The target is an IS66 Orf2 like protein from Planctomycetia.

Target sequence: MIALTGSLRVFVCTQPADMRRSFDGLCGMAQNLMKQDPLSGHLFLFRNRNRDRLKILYWNNDGLVIWYKRLEQGTWQVPWRAPHFLIQML

Starting nanobody, numbered sequentially along its chain: DVQLVESGGGLVQPGGSLRLSCAASESISSWDLMAWYRQGPGEQRELVAVILDSGSTLYADSVKGRFTISRDNAKNMVYLLMSNLRPEDTAVYYCNRLLADPWGQGTQVTVSS

A model of the two together, with the target as the first chain:
């Protein structure tokens, strides 16, 4: 495989995700809802309706990984002041 | 108000190495998502590397194999070890939590022969 020059991107799903979704469910959201390739090596962020839970789906060299955290206070915020070209809301 | 201070930049020849440091004003042991970004002259800021609290790391394809992000919770530091530097790595480098504002001043890295 030839490695191409590229940036690391962060894609945030704008639709609430049911946190019972696992690898195949979140891949389906990335592919079908967000129109992105979940195997691309980019970060895919999914929040529940209450936005206190965040799953990050990403491909490492040999598998899909889900990072999952529940905040006990507050919600996962999208940077409203960061340059949005770093983080795409889809 | 959390403050992040980047340092360790400088002028280096192609093929050289630098280690950037990011000092946080409070403990980072509970910080889940730390990142390094860079912005070249006249360019948009881009994400270079991410380290999750699990220890997992991700890199932009342009820096894979050359850059290493790490964290030292005891010293309240995040690092970016850059090796085999190229002129296209010339940029101001910024450290931050992946989903956070505001940003620090950054540290300039210039790779020139």
């Amino acid at each position: 495989m030839i490695a191409l020059t590229g940036s690391l991107r962060v894609f945030v799903c704008t639709q609430p995700a049911d946190m019972r979704r696992s690898f195949d469910g979140l891949c389906g959201m990335a592919q079908n809802l967000m129109k992105q390739d979940p195997l691309s090596g980019h970060l895919f962020l999914f929040r529940n309706r209450n936005r206190d839970r965040l799953k990050i789906l990403y491909w490492n060299n040999d598998g899909l990984v889900i990072w999952y955290k529940r905040l006990e206070q507050g919600t996962w915020q999208v940077p409203w002041r960061a340059p949005h070209f770093l983080i795409q809301m889809l | 108000d959390v403050q992040l201070v980047e340092s360790g930049g400088g002028l280096v020849q192609p093929g050289g190495s630098l280690r950037l440091s990011c000092a946080a004003s409070e403990s980072i042991s509970s910080w889940d998502l730390m990142a390094w970004y860079r912005q070249g002259p006249g360019e948009q800021r881009e994400l270079v590397a991410v380290i999750l609290d699990s220890g997992s790391t991700l890199y932009a394809d342009s820096v894979k194999g050359r850059f290493t992000i790490s964290r030292d919770n005891a010293k309240n530091m995040v690092y970016l070890l850059m090796s085999n530097l190229r002129p296209e790595d010339t940029a101001v480098y910024y450290c931050n939590r992946l989903l956070a504002d505001p940003w620090g001043q950054g540290t300039q890295v210039t790779v020139s022969s």

Every structure and binding change here is a computer prediction, with nothing measured in the lab.

## Design 1

We begin with two replacements in the binder's CDR2: S to M at position 56 and L to P at 58. The serine hydrogen-bonds to target Y58, while the leucine rests against target L43 and Y58. The predicted verdict: probably a neutral change, so the start remains our running best. Proline keeps both partners, and methionine trades the hydrogen bond for contact with target V65, perhaps an even exchange.

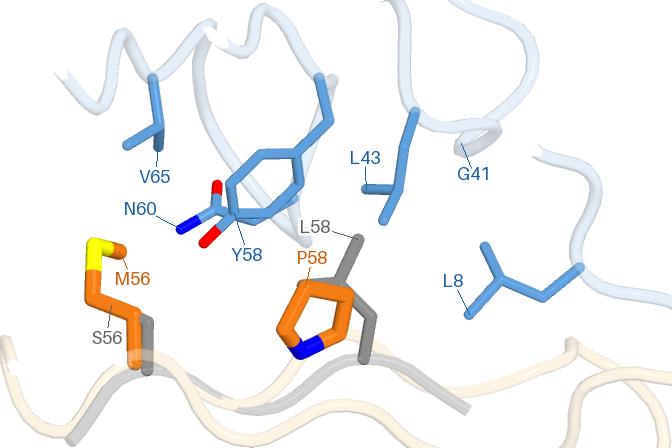
Binder replacements at 56 and 58, old side chains gray and new ones orange, with target L43, Y58 and V65 in blue. Each close-up shows one of several predicted models, with close polar atoms joined by dashes; a bond that most other predictions lack is treated as absent in the text.

## Design 2

Next come L to P at position 52, which lies against target Y58 and W67, and D to Q at 53, which hydrogen-bonds to W67. Once these are in, we expect lower affinity. Proline only grazes the two rings and glutamine finds no lasting partner, so CDR2 probably loses its grip on this aromatic patch.

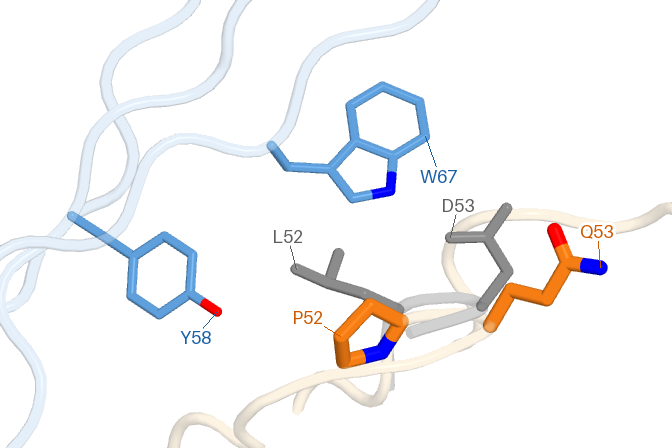
Replacements at binder positions 52 and 53, with target Y58 and W67.

## Design 3

Now take L to E at position 33, a CDR1 residue touching target I56, with S to L at 54, which brushes target W67. Introducing them is predicted to lower binding. The new leucine makes no stable contact, and glutamate gives up I56, hardly reaching target W67 and W76. A charge likely suits these greasy surroundings poorly.

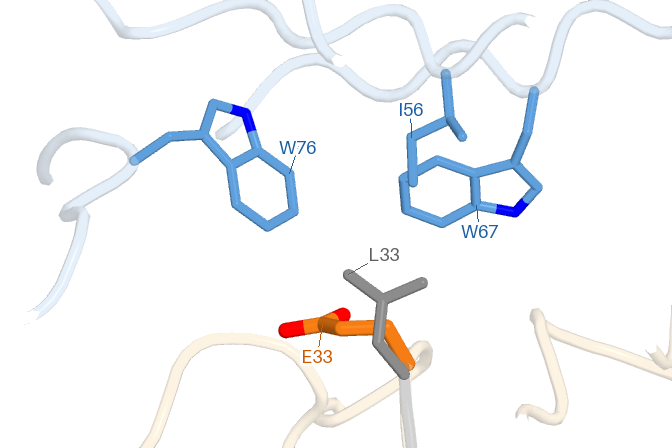
L to E at binder position 33, with target I56, W67 and W76.

## Design 4

Here we have V to I at position 50, against target L43, and L to A at 99, which reaches from CDR3 to target L45 and P79. Per the model, binding moves sharply downward from the running best. Isoleucine adds target L8, but alanine loses L45, and the binder's framework lets go of target L86. Shortening residue 99 may leave a hydrophobic gap.

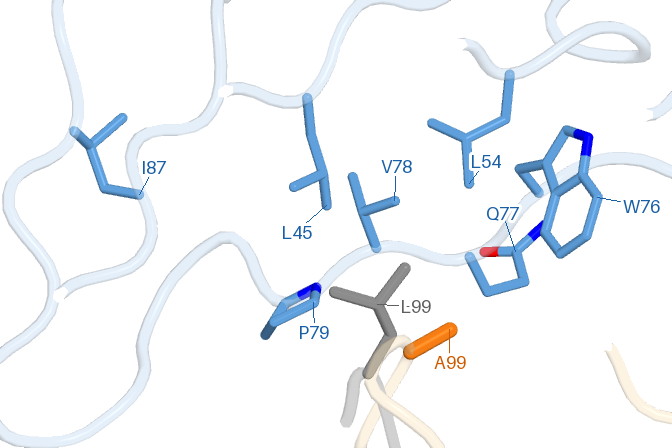
L to A at binder position 99, with target L45, Q77, V78 and P79.

## Design 5

Consider S to T at position 56, the hydrogen-bond partner of target Y58, and L to F at 98, which touches target V10. In the prediction, this pair appears highly detrimental to binding. Threonine leans on Y58 without the bond, while phenylalanine keeps V10 and adds target L45 and P79. These contacts don't explain so large a drop.

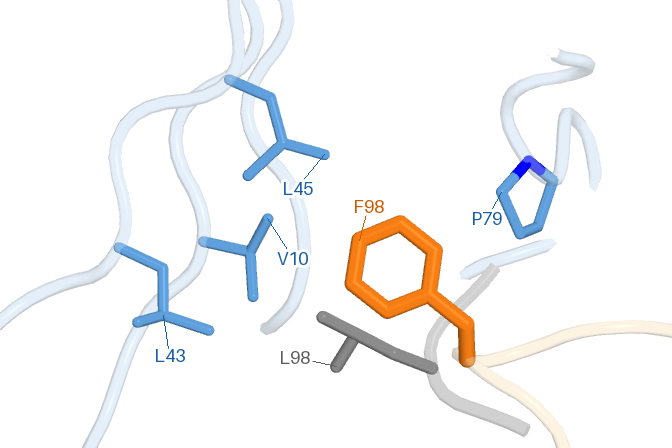
L to F at binder position 98, with target V10, L45 and P79.

## Design 6

At the same sites, beside target Y58 and V10, we try S to Y at position 56 and L to K at 98. The model's verdict: probably a much worse binder. It cannot place this nanobody reliably, so we have no contacts to read. Tyrosine may crowd its neighbours, or lysine may bury a charge.

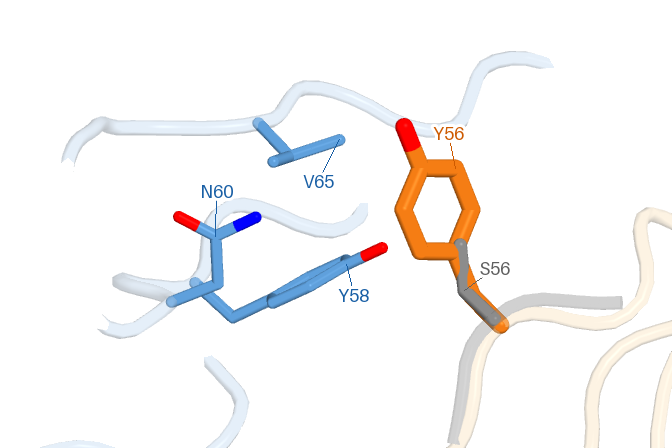
S to Y at binder position 56, laid onto the earlier pose, with target Y58, N60 and V65.

## Design 7

Let's turn to D to T at position 32 and D to S at 101. The first aspartate forms a salt bridge with target K69 and touches target W67 and W76; the second meets target R81. With both replaced, computed affinity is lower. Threonine still hydrogen-bonds to K69, and binder D53 takes over the salt bridge, but serine loses R81. Removing two acids beside basic residues probably costs attraction.

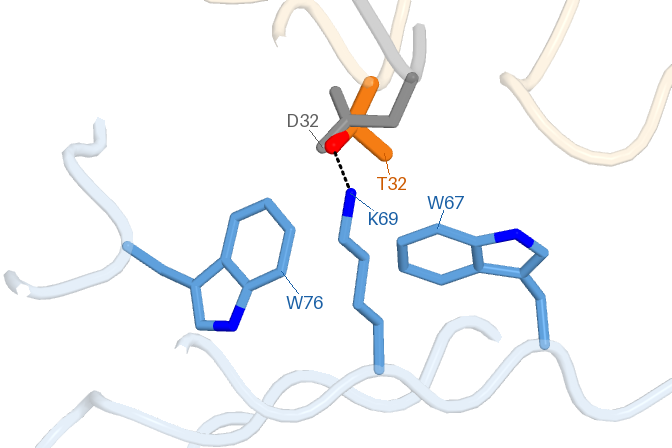
D to T at binder position 32, with target W67, K69 and W76.

## Design 8

Back in CDR2, S to G at position 54, which skims target W67, accompanies L to P at 58, against target L43 and Y58. Introducing them is expected to raise binding, and this becomes the running best. Proline holds the same partners, glycine has none, and binder D53 now bonds to W67 through a backbone group. Glycine permits unusual turns and proline stiffens the chain, so the loop may settle more comfortably.

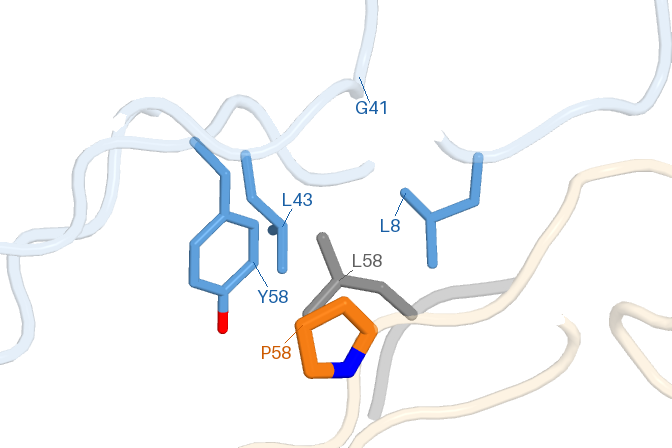
L to P at binder position 58, with target L8, L43 and Y58.

## Design 9

On that background, we put D to R at position 32, the salt-bridge partner of target K69, and Y to R at 59, which grazes target L8. Modelled binding moves steeply downward. R59 stays peripheral, while R32 leaves K69 and target W67, lying against target L71 and W76. Repulsion from the lysine is a plausible cause.

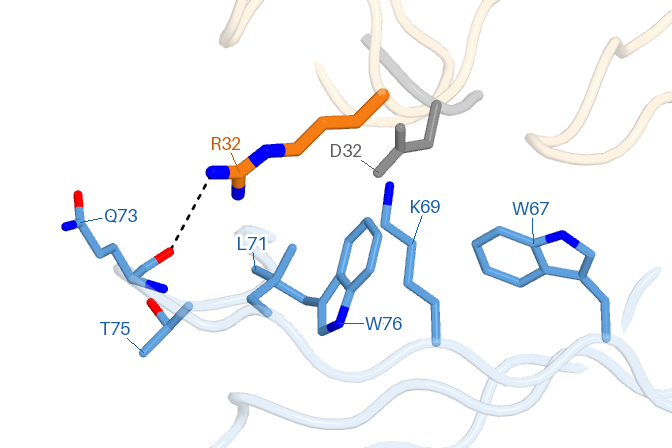
D to R at binder position 32, with target W67, K69, L71 and W76.

## Design 10

Now for two leucines: L to W at position 52, against target W67, and L to R at 99, against target L45 and P79. The pair appears very harmful to predicted binding. No trustworthy arrangement of the complex emerges. Tryptophan could be too bulky, and arginine brings charge to a nonpolar patch.

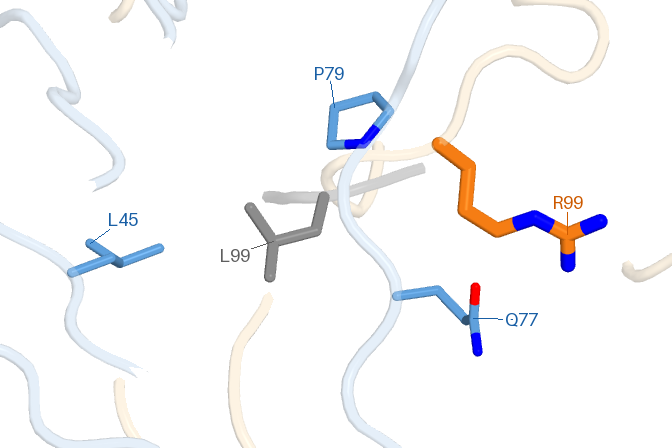
L to R at binder position 99, laid onto the earlier pose, with target L45, Q77 and P79.

## Design 11

Here are M to L at position 34, which has no regular target contact, and T to Y at 57, which just brushes target Y58. The prediction reads: probably a better binder, and both go into the running best. Neither residue gains a partner, but binder L52 now touches target I56 and Y58. The benefit may be indirect, through how the loops sit.

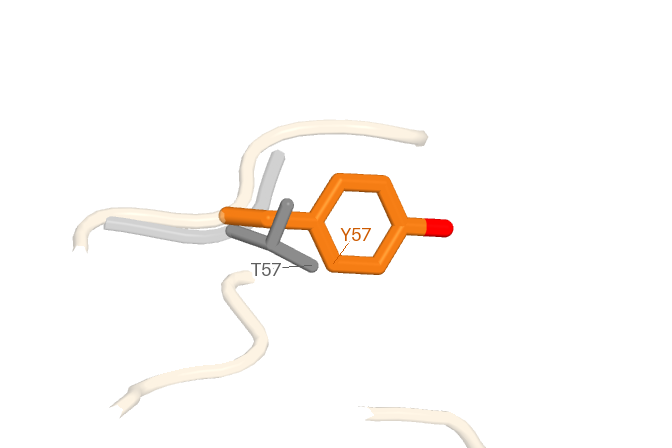
T to Y at binder position 57, with no target residue near enough to draw.

## Design 12

We follow with S to R at position 56, currently against target Y58, and Y to F at 57, at that ring's fringe. Once they are in, predicted affinity is lower. Phenylalanine makes no lasting contact, while arginine reaches target V65 and bonds to the backbone of target I66. But binder L52 loses target I56, and binder D53 its bond to target W67, which may outweigh the gains.

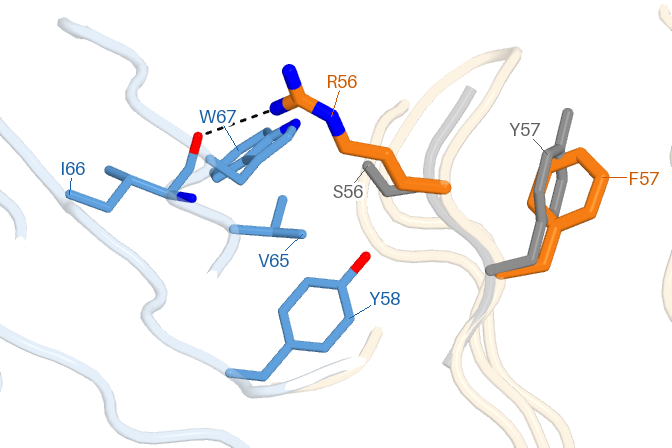
Replacements at binder positions 56 and 57, with target Y58, V65, I66 and W67.

## Design 13

Take D to P at position 32, set among target W67, K69 and W76, with Y to R at 59 again, near target L8. Introducing these should, by the model, greatly lower binding. The nanobody docks differently, with proline against target L54, W76 and V78, and R59 out of contact. Losing the salt bridge may remove an anchor, though the arginine could share the blame.

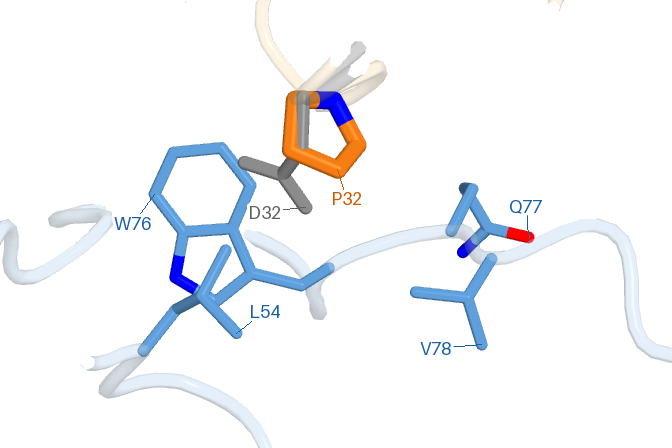
D to P at binder position 32, the old binder laid onto the new pose, with target L54, W76 and V78.

## Design 14

S to M at position 56, beside target Y58, returns with A to G at 100, a CDR3 residue without a regular partner. Per the model, binding moves upward, giving a new running best. Methionine spans target V65 and W67, while glycine only skims target P79. The added hydrophobic contact probably helps, but methionine was part of a neutral pair in design 1, so glycine or the intervening replacements may matter.

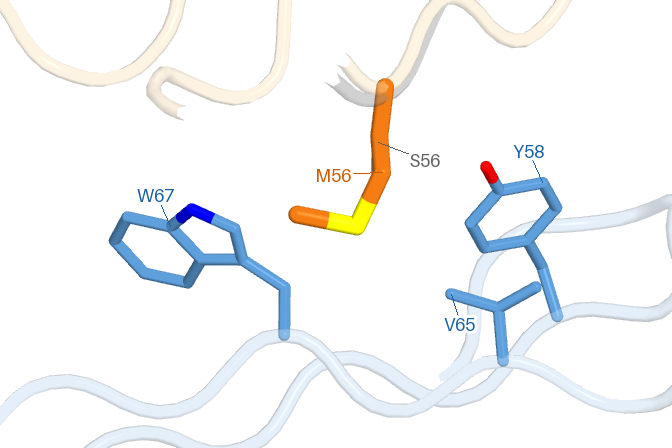
S to M at binder position 56, with target Y58, V65 and W67.

## Design 15

Now we restore P to L at position 58, against target L43 and Y58, and add L to V at 98, against target V10. These appear strongly detrimental to computed binding. Both keep their partners, yet binder V50, L52 and M56 lose target L43, I56 and V65, respectively. Proline may brace CDR2, although every design altering L98 has also fared badly.

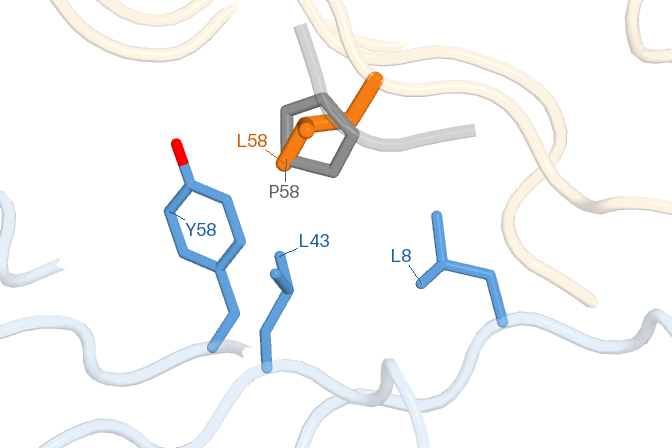
P to L at binder position 58, with target L8, L43 and Y58.

## Design 16

In CDR3, we make L to G at position 99, against target L45, and D to E at 101, at the edge of target P79 and R81. The predicted verdict: probably a far worse binder. Glutamate has no stable partner, glycine loses L45, and framework contacts with target F85 and L86 disappear. This echoes design 4, suggesting that L99 helps seat this whole side.

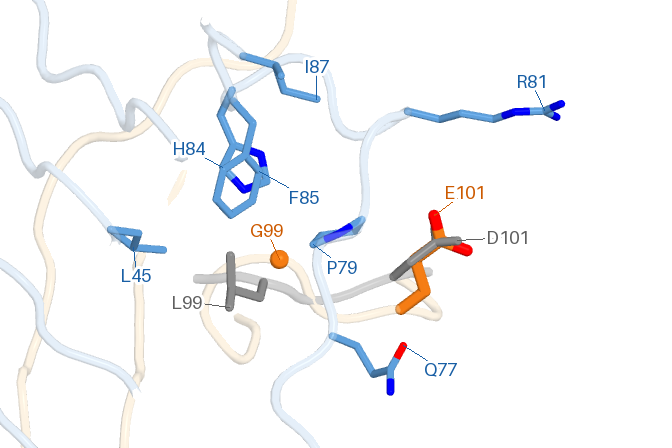
Replacements at binder positions 99 and 101, with target L45, P79, R81 and F85.

## What this target wants

The overall best is design 14, predicted to bind far better than the start, with a confidently modelled interface. It carries the binder replacements L34, G54, M56, Y57, P58 and G100.

Its sequence: DVQLVESGGGLVQPGGSLRLSCAASESISSWDLLAWYRQGPGEQRELVAVILDGGMYPYADSVKGRFTISRDNAKNMVYLLMSNLRPEDTAVYYCNRLLGDPWGQGTQVTVSS

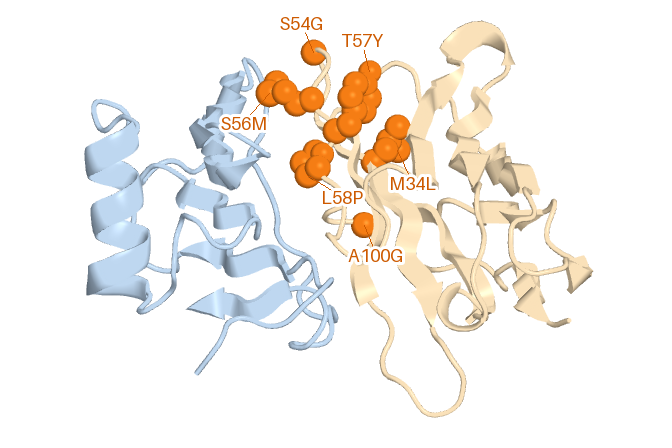
The final complex, target pale blue and binder pale orange, with side chains that differ from the start as orange spheres.

Because replacements came in pairs, individual credit remains an inference. The predictions favor a largely hydrophobic binder face: L33 and L52 against target I56 and W67, M56 over target V65, and V50 and P58 on target L43. In CDR3, they favor leucines at 98 and 99, meeting target V10 and L45.

Polar anchors complete the fit: binder D32 pairs with target K69, binder D53 bonds to target W67, and binder D61 and S62 bond to the backbone of target G6. Framework residues Y37, Q44, R45 and W103 cover target F85 and L86.

The predictions argue against removing the acid at binder position 32, putting charge at 33, 98 or 99, and making the leucines at 52, 98 or 99 larger or smaller.